The binder covered a surface of a PAS fold-containing protein from Devosia enhydra where β-strands, bearing both hydrophobic and charged side chains, were bordered by loops and a helical stretch near the N-terminus.

Target sequence: MSMSSVAAFETLRIVDLPVPACVAAHRIIRACNVEFAGLFGHDRETLSGMSFKALYPDLEDFVAIGRRWRRGMAAGLVYSDERIMQDREGRRFWARMDGRALGGEDPLALALYICQPTGRPVPSSGLTPRQAQILTLVAAGRSSPDIARELGLSPRTVEAHRARLMRAAGVANSAALIAWFERMGG

Starting nanobody (VHH): DVQLVESGGGLVQPGGSLRLSCAASGDISSFLLIGWYRQAPGKQRELVATIILEDFIYYADSVKGRFTISRDNAKNTVYLQMNSLRPEDTAVYYCNAILISRGARFQDYWGQGTLVTVSS

Structure prediction before any mutation:
Amino acid sequence: MSMSSVAAFETLRIVDLPVPACVAAHRIIRACNVEFAGLFGHDRETLSGMSFKALYPDLEDFVAIGRRWRRGMAAGLVYSDERIMQDREGRRFWARMDGRALGGEDPLALALYICQPTGRPVPSSGLTPRQAQILTLVAAGRSSPDIARELGLSPRTVEAHRARLMRAAGVANSAALIAWFERMGG
Amino acid sequence: DVQLVESGGGLVQPGGSLRLSCAASGDISSFLLIGWYRQAPGKQRELVATIILEDFIYYADSVKGRFTISRDNAKNTVYLQMNSLRPEDTAVYYCNAILISRGARFQDYWGQGTLVTVSS
Repeated sequence: MSMSSVAAFETLRIVDLPVPACVAAHRIIRACNVEFAGLFGHDRETLSGMSFKALYPDLEDFVAIGRRWRRGMAAGLVYSDERIMQDREGRRFWARMDGRALGGEDPLALALYICQPTGRPVPSSGLTPRQAQILTLVAAGRSSPDIARELGLSPRTVEAHRARLMRAAGVANSAALIAWFERMGG
Repeated sequence: DVQLVESGGGLVQPGGSLRLSCAASGDISSFLLIGWYRQAPGKQRELVATIILEDFIYYADSVKGRFTISRDNAKNTVYLQMNSLRPEDTAVYYCNAILISRGARFQDYWGQGTLVTVSS
């Protein structure tokens, strides 16, 4: 009888996944589990059909992230990063995203994604979501030109954000800024 | 560990049909996806069809309407029914399965491949 037997393929339902996950075609969500939709304050049905654009604080992040992920997943099929995301109520949270391209010339044409909140506090000191992203990349050792390329900004814009961050933190250099940021993560 | 074994490849005339099989064995209780890729000489490997969770089946545009992916859970086997075959379908066909580990990392398993040749 079917009630006593569970084949491997029959036990794989969205609710059985151990992590929040989705499948997206050209960064439009085609399927997700309850855990993934719940991170963003949505039901599965509501989130299906939505663009990843809705999960980021602004359009500039969405565009820049797409370029970076296309490059990263083309090189090795798998790519991951950490970034601030936004739920339907505008609440921001740090999350690690992992992606695996399913093939083709455009790795974003169809890909699987895992999203896990990291628990790192989002700065409340009046920093913009963009500034928080820049701070994370600075803490990861990235140079201003690399950050600019990665986020789709000019190096001058990145330097302006870094100056604002140093002023807000009351520090004089990037090493002190990184130390300040890591203390906040504790 | 996981093993994937493909079968059913061969030589077929244009307009003909073949059914590929991928038998999975080992610790397969946590597969998220299982599907078919193909690689023609001199080309990059491309997705053909995949079953993603129980609710979602994807086909590449080039095979949609001609190929059907299905599974037999009792045999832990996935099938690719290929109808109306064209010379452009000539390729080595690979079975692929993807798991997500507890560390939230993707882990891929690949079969050895089975050759499909569509030629007069």

Residues were numbered sequentially along each chain, without an antibody scheme. Nothing was measured: the structures were computed, and every effect on binding was judged from a prediction model's assessment of the interface. Each round modified the best design so far, called the reference, and was compared with it.

Round 1 introduced S30T+R102A+F106M. Binder S30 had grazed target L12, binder R102 had no stable partner, and F106 in CDR3 had rested on target D98, G99, R100, L112 and I114. The result was a predicted gain and became the reference. In a shifted pose, M106 kept those partners, added target V78 and Y113, and formed a backbone hydrogen bond to D98, while T30 settled against target L12. Flexible methionine may have fitted the strands better than a rigid ring, although its contribution was not isolated.

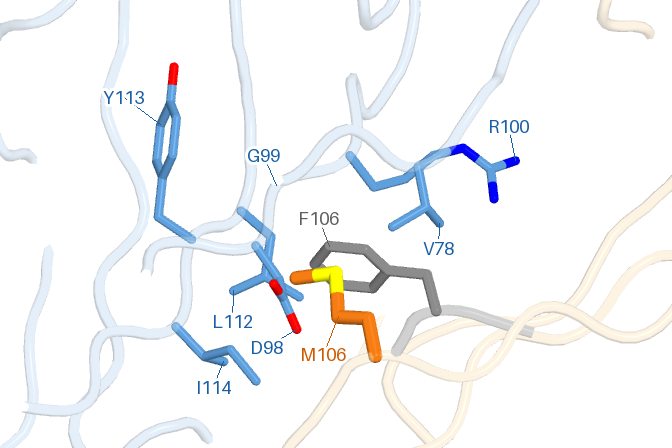
F106M with target V78, D98, R100 and L112–I114, showing the old side chain in gray, the new in orange and the target in blue. Dashes in these pictures mark polar contacts in a single prediction; the text follows the consensus of the predictions, so the two can differ.

Round 2 tested L32F+L53I+M106Y. Besides the methionine on the strands, it replaced L32 in CDR1, which had touched target L17 and L112, and L53 in CDR2, which had lain along target L12–I14. The variant was far less likely to bind, by the model. No reliable pose emerged; the two added rings may have crowded sites suited to aliphatic chains.

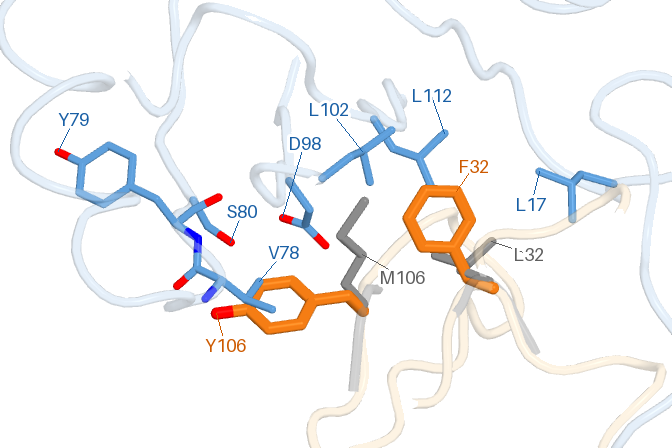
M106Y and L32F, overlaid on the reference pose, with target L17, V78, D98 and L112.

In round 3, I100A+D108E altered two CDR3 residues: I100 had contacted target L17 and V19, and D108 had contacted target V78. A large predicted loss followed. The binder could not be placed with confidence. Alanine plausibly left a hydrophobic patch uncovered, though the longer acid may also have contributed.

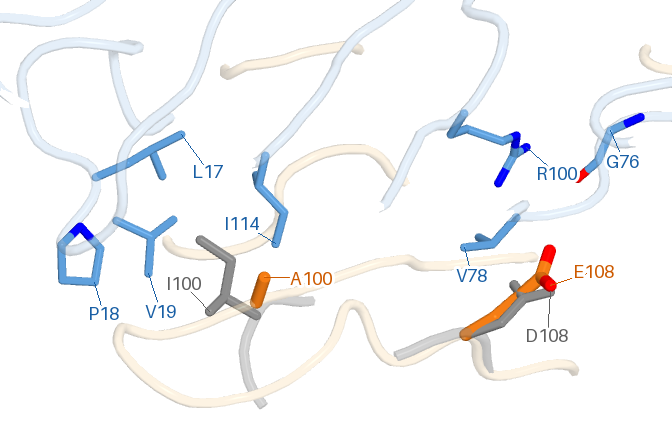
D108E and I100A, overlaid on the reference pose, with target L17, V19 and V78.

Round 4 made L53V+Y58T in CDR2, where L53 had met target L12–I14 and Y58 had leaned on target L102. This design was expected to be a weaker binder. V53 no longer reached I14, and T58 exchanged packing for a hydrogen bond to the L102 backbone. Binder T30 and R71 also lost their contacts with target L12 and T11. The smaller side chains probably buried less surface.

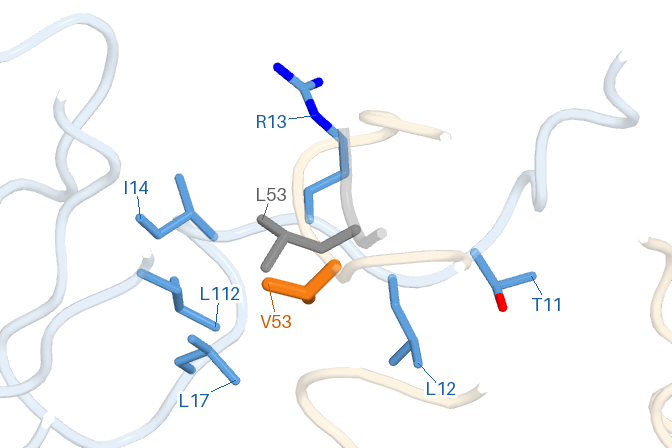
L53V beside target L12, R13, I14 and L17.

Round 5 combined L33Y+T50W+A104F. Binder L33 had touched target R100, T50 had brushed target L102, and A104 had sat against target V19 and Q116. By the model, binding became much less likely. There was no dependable pose to inspect, but all three substitutions added bulk, suggesting a lack of room at one or more sites.

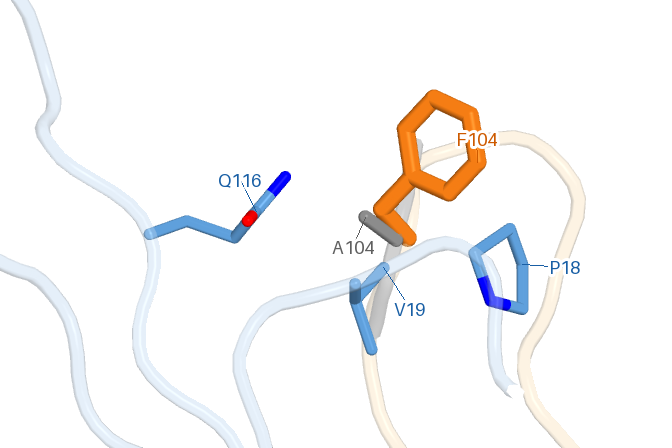
A104F beside target P18, V19 and Q116.

Round 6 brought F31Y+N96R+D108Y. Binder F31 had contacted target A8 and F9, N96 had hydrogen-bonded to target R100, and D108 had adjoined target V78. The predicted loss was large, and the pose was uncertain. Placing an arginine beside target R100 may have replaced a hydrogen bond with charge repulsion.

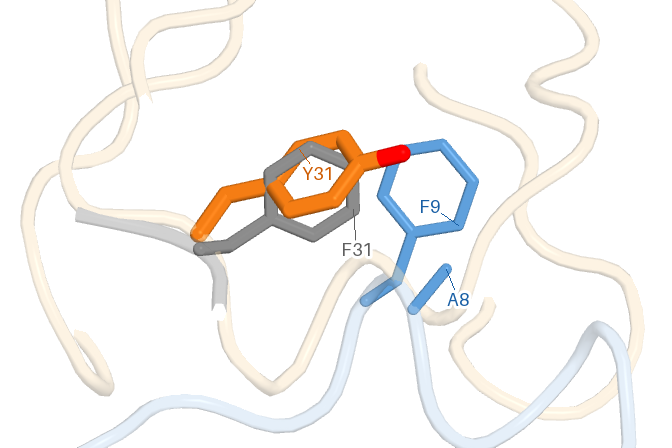
F31Y, overlaid on the reference pose, with target A8 and F9.

G103W+R105D followed in round 7. Binder G103 had skimmed target R96. Binder R105 had formed a salt bridge with target D98 and a hydrogen bond with S80, while lying against the like-charged R96. A much weaker binder was predicted, with no trustworthy placement. Reversing the charge presumably set acid against acid at D98, and tryptophan may not have fitted where glycine had.

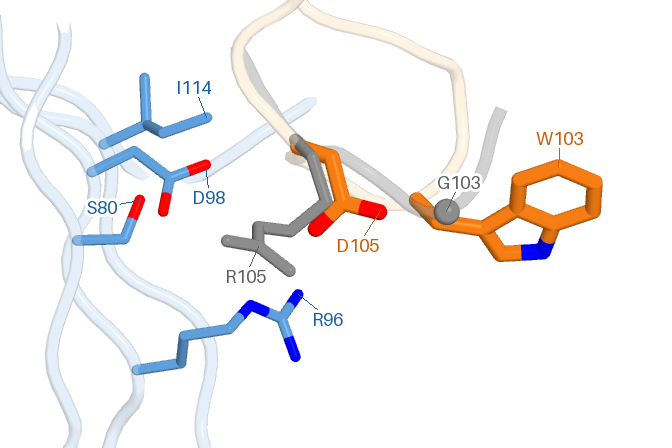
R105D and G103W, overlaid on the reference pose, with target S80, R96 and D98.

Round 8 applied E54S+Y58F+M106K. Binder E54 had touched target R13, Y58 had met target L102, and M106 had spanned the strands. The model rated this variant far less likely to bind and found no convincing pose. One likely cost was burying a lysine charge beside target V78, L112 and I114.

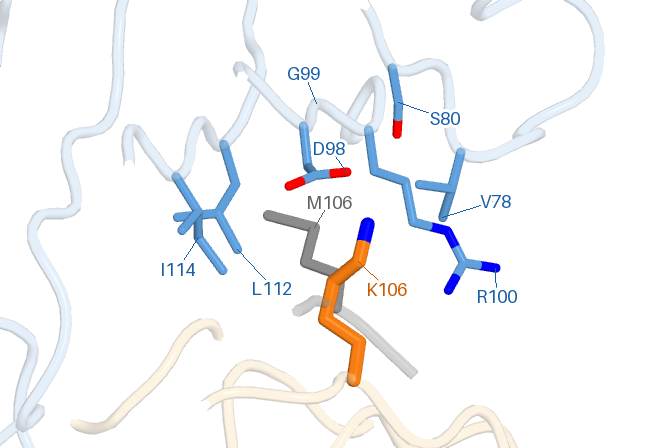
M106K among target V78, D98, R100, L112 and I114.

In round 9, F31Y+D55H+R105L replaced the phenylalanine at target A8 and F9, an aspartate marginally touching target T11, and the arginine paired with target D98. The outcome was a large predicted loss. The new contacts could not be resolved, but leucine could not have retained the salt bridge. F31Y, shared with round 6, was another possible cause.

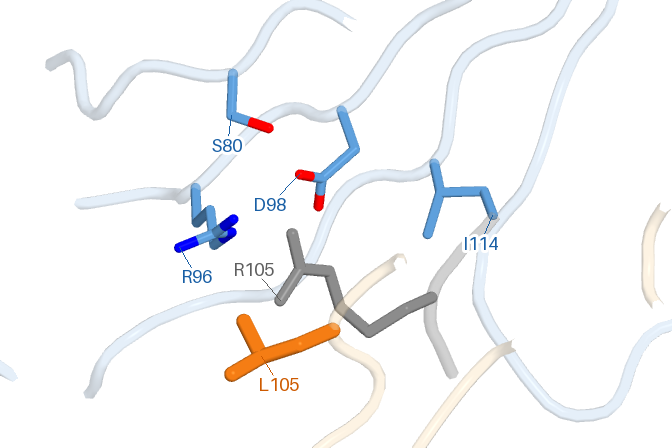
R105L near target S80, R96, D98 and I114.

Round 10 examined L32H+L53K+D108L. The binder's L32 had covered target L17 and L112, L53 had lined target L12–I14, and D108 had met target V78. Binding was expected to be far weaker, and no pose was well supported. Exchanging two leucines for polar residues probably suited their largely hydrophobic partners poorly.

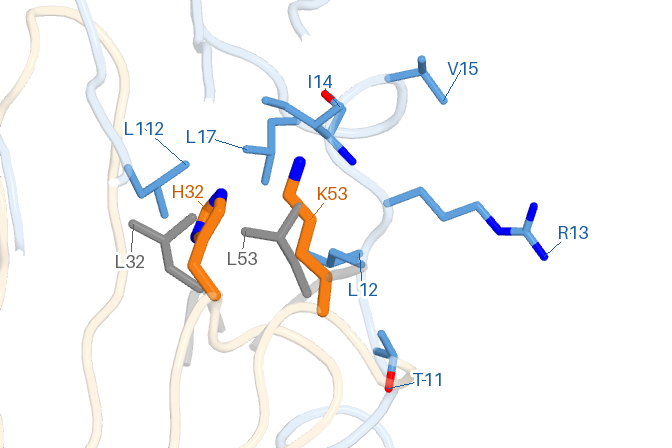
L53K and L32H, overlaid on the reference pose, with target L12, R13, L17 and L112.

Round 11 added D55Y+L99V to the reference, still the round 1 design. Binder D55 had made only glancing contact with target T11, and L99 had no persistent partner. The variant was more likely to bind, by the model, and both substitutions were carried forward. Y55 lay against target L12 and hydrogen-bonded to the R13 backbone, while V99 remained unengaged. The pose moved, bringing framework Y37 and R45 to target A75 and binder I52 to target L12, as binder A24, T30 and F31 lost contacts with target F9 or L12. The benefit may have come from this repositioning as much as from the tyrosine's own contacts.

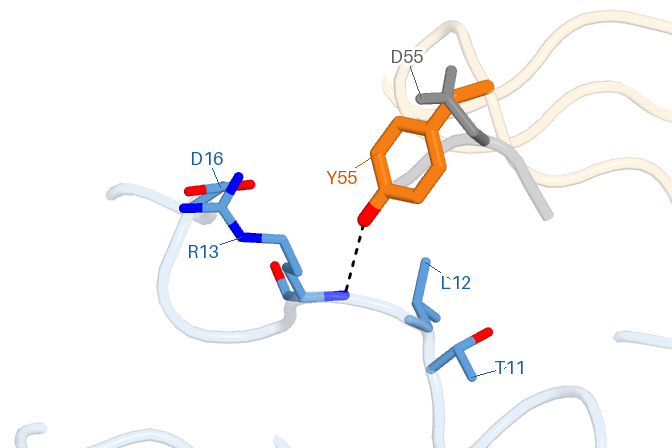
D55Y with target T11, L12, R13 and D16, the old binder overlaid on the new pose.

Round 12 tested L32M+F56I+M106V. Binder L32 had remained on target L17 and L112, F56 had rested on target A8, F9 and L12, and M106 had stayed on the strands. The model returned a large loss and no reliable pose. Short, branched valine probably lacked methionine's reach, and removing the ring at position 56 may have added to the cost.

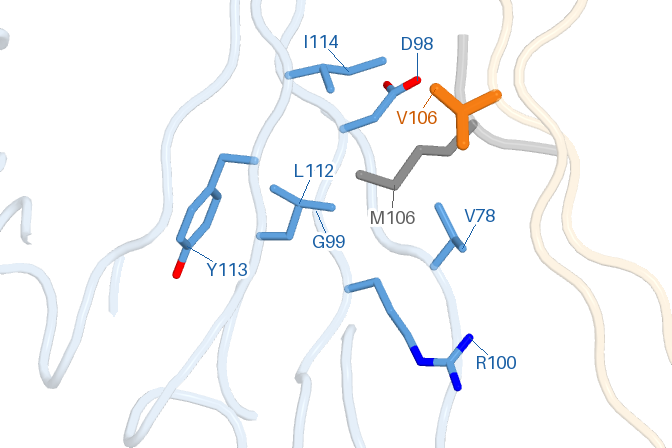
M106V, overlaid on the reference pose, with target V78, D98 and L112–I114.

Round 13 comprised F56D+Y58G+I98S. Binder F56 had covered target A8, F9 and L12; Y58 had touched target F9 and G103 and hydrogen-bonded to the G104 backbone; and I98 had contacted target V78 and R100. The design was expected to be a far weaker binder. In an altered pose, D56 and G58 made no lasting contact, and binder I52 and L53 left target L12. A new hydrogen bond from S98 to target R100 apparently could not offset the lost hydrophobic packing.

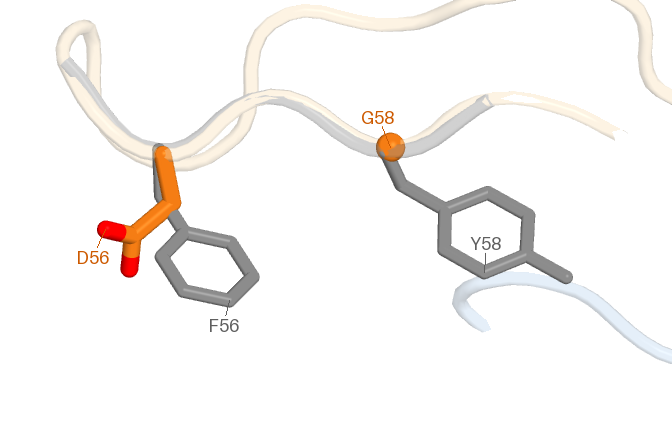
Y58G and F56D, the old binder overlaid on the new pose, with no target residue near enough to draw.

Round 14 made L32I+Y55H+D108E. Binder L32 had touched target L17 and L112, Y55 had engaged target L12 and R13, and D108 had met target V78. A predicted loss resulted. I32 kept only L112, H55 scarcely reached R13, and binder A104 left target V19. E108 gained target L77 and a hydrogen bond to the V78 backbone, but the reduced packing elsewhere seemingly mattered more.

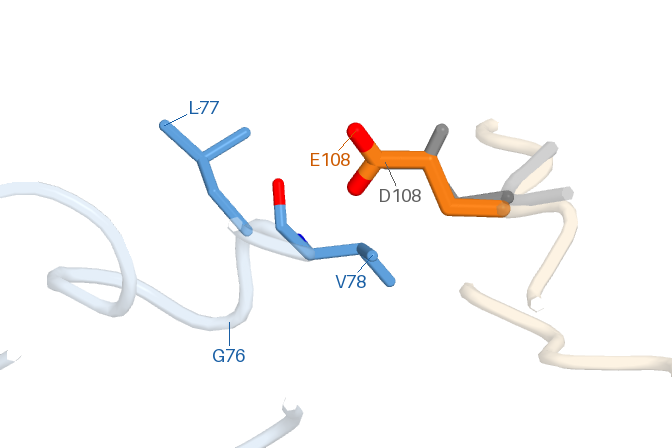
D108E beside target G76, L77 and V78.

Round 15 introduced L53M+Y55D+Y58I. Binder L53 had contacted target L12 and L17, Y55 had met target L12 and R13, and Y58 had reached target F9, G103 and G104. The variant was expected to be a stronger binder and became the reference. M53 added target R13, and I58 lay against target F9 and L102, while the restored D55 had no stable contact. A better aliphatic fit may have been responsible, and Y55 was evidently dispensable in this combination.

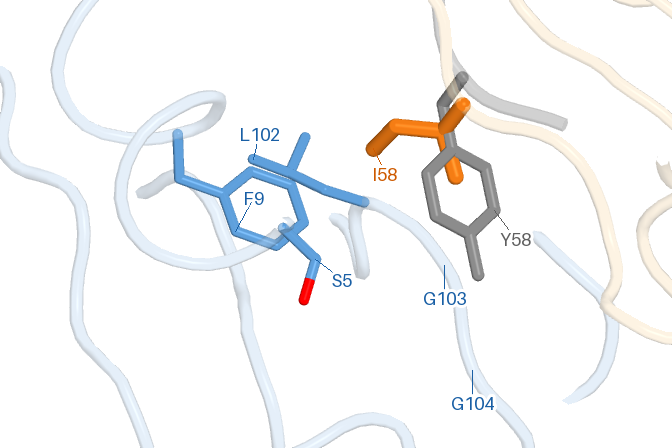
Y58I with target F9, L102, G103 and G104.

The round 15 design was the best overall and, by the model, far more likely to bind than the start. It carried S30T+L53M+Y58I+L99V+R102A+F106M, and its interface was predicted with confidence.

Final sequence: DVQLVESGGGLVQPGGSLRLSCAASGDISTFLLIGWYRQAPGKQRELVATIIMEDFIIYADSVKGRFTISRDNAKNTVYLQMNSLRPEDTAVYYCNAIVISAGARMQDYWGQGTLVTVSS

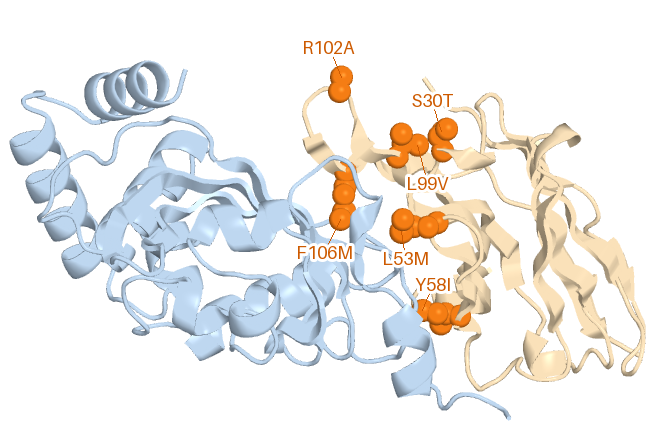
The final complex, with the target pale blue, the binder pale orange and side chains differing from the start as orange spheres.

The predictions favored a hydrophobic interface with a few matched polar contacts, although grouped substitutions made each positional preference an inference. On the target's strands, they favored a long, flexible, uncharged residue at binder position 106, supported by binder L32, I98 and I100. In CDR2, they favored nonpolar I52, M53, F56 and I58 over target F9, L12, L17 and L102. The preferred polar contacts paired binder R105 with target D98 and S80, and binder N96 and Y37 with target R100. Changes to avoid, by the model, included adding charge at binder positions 53, 56, 96 or 106, removing R105, replacing L32, trimming positions 58, 98 or 100 to small residues, and placing large rings at 33, 50, 103, 104 or 106.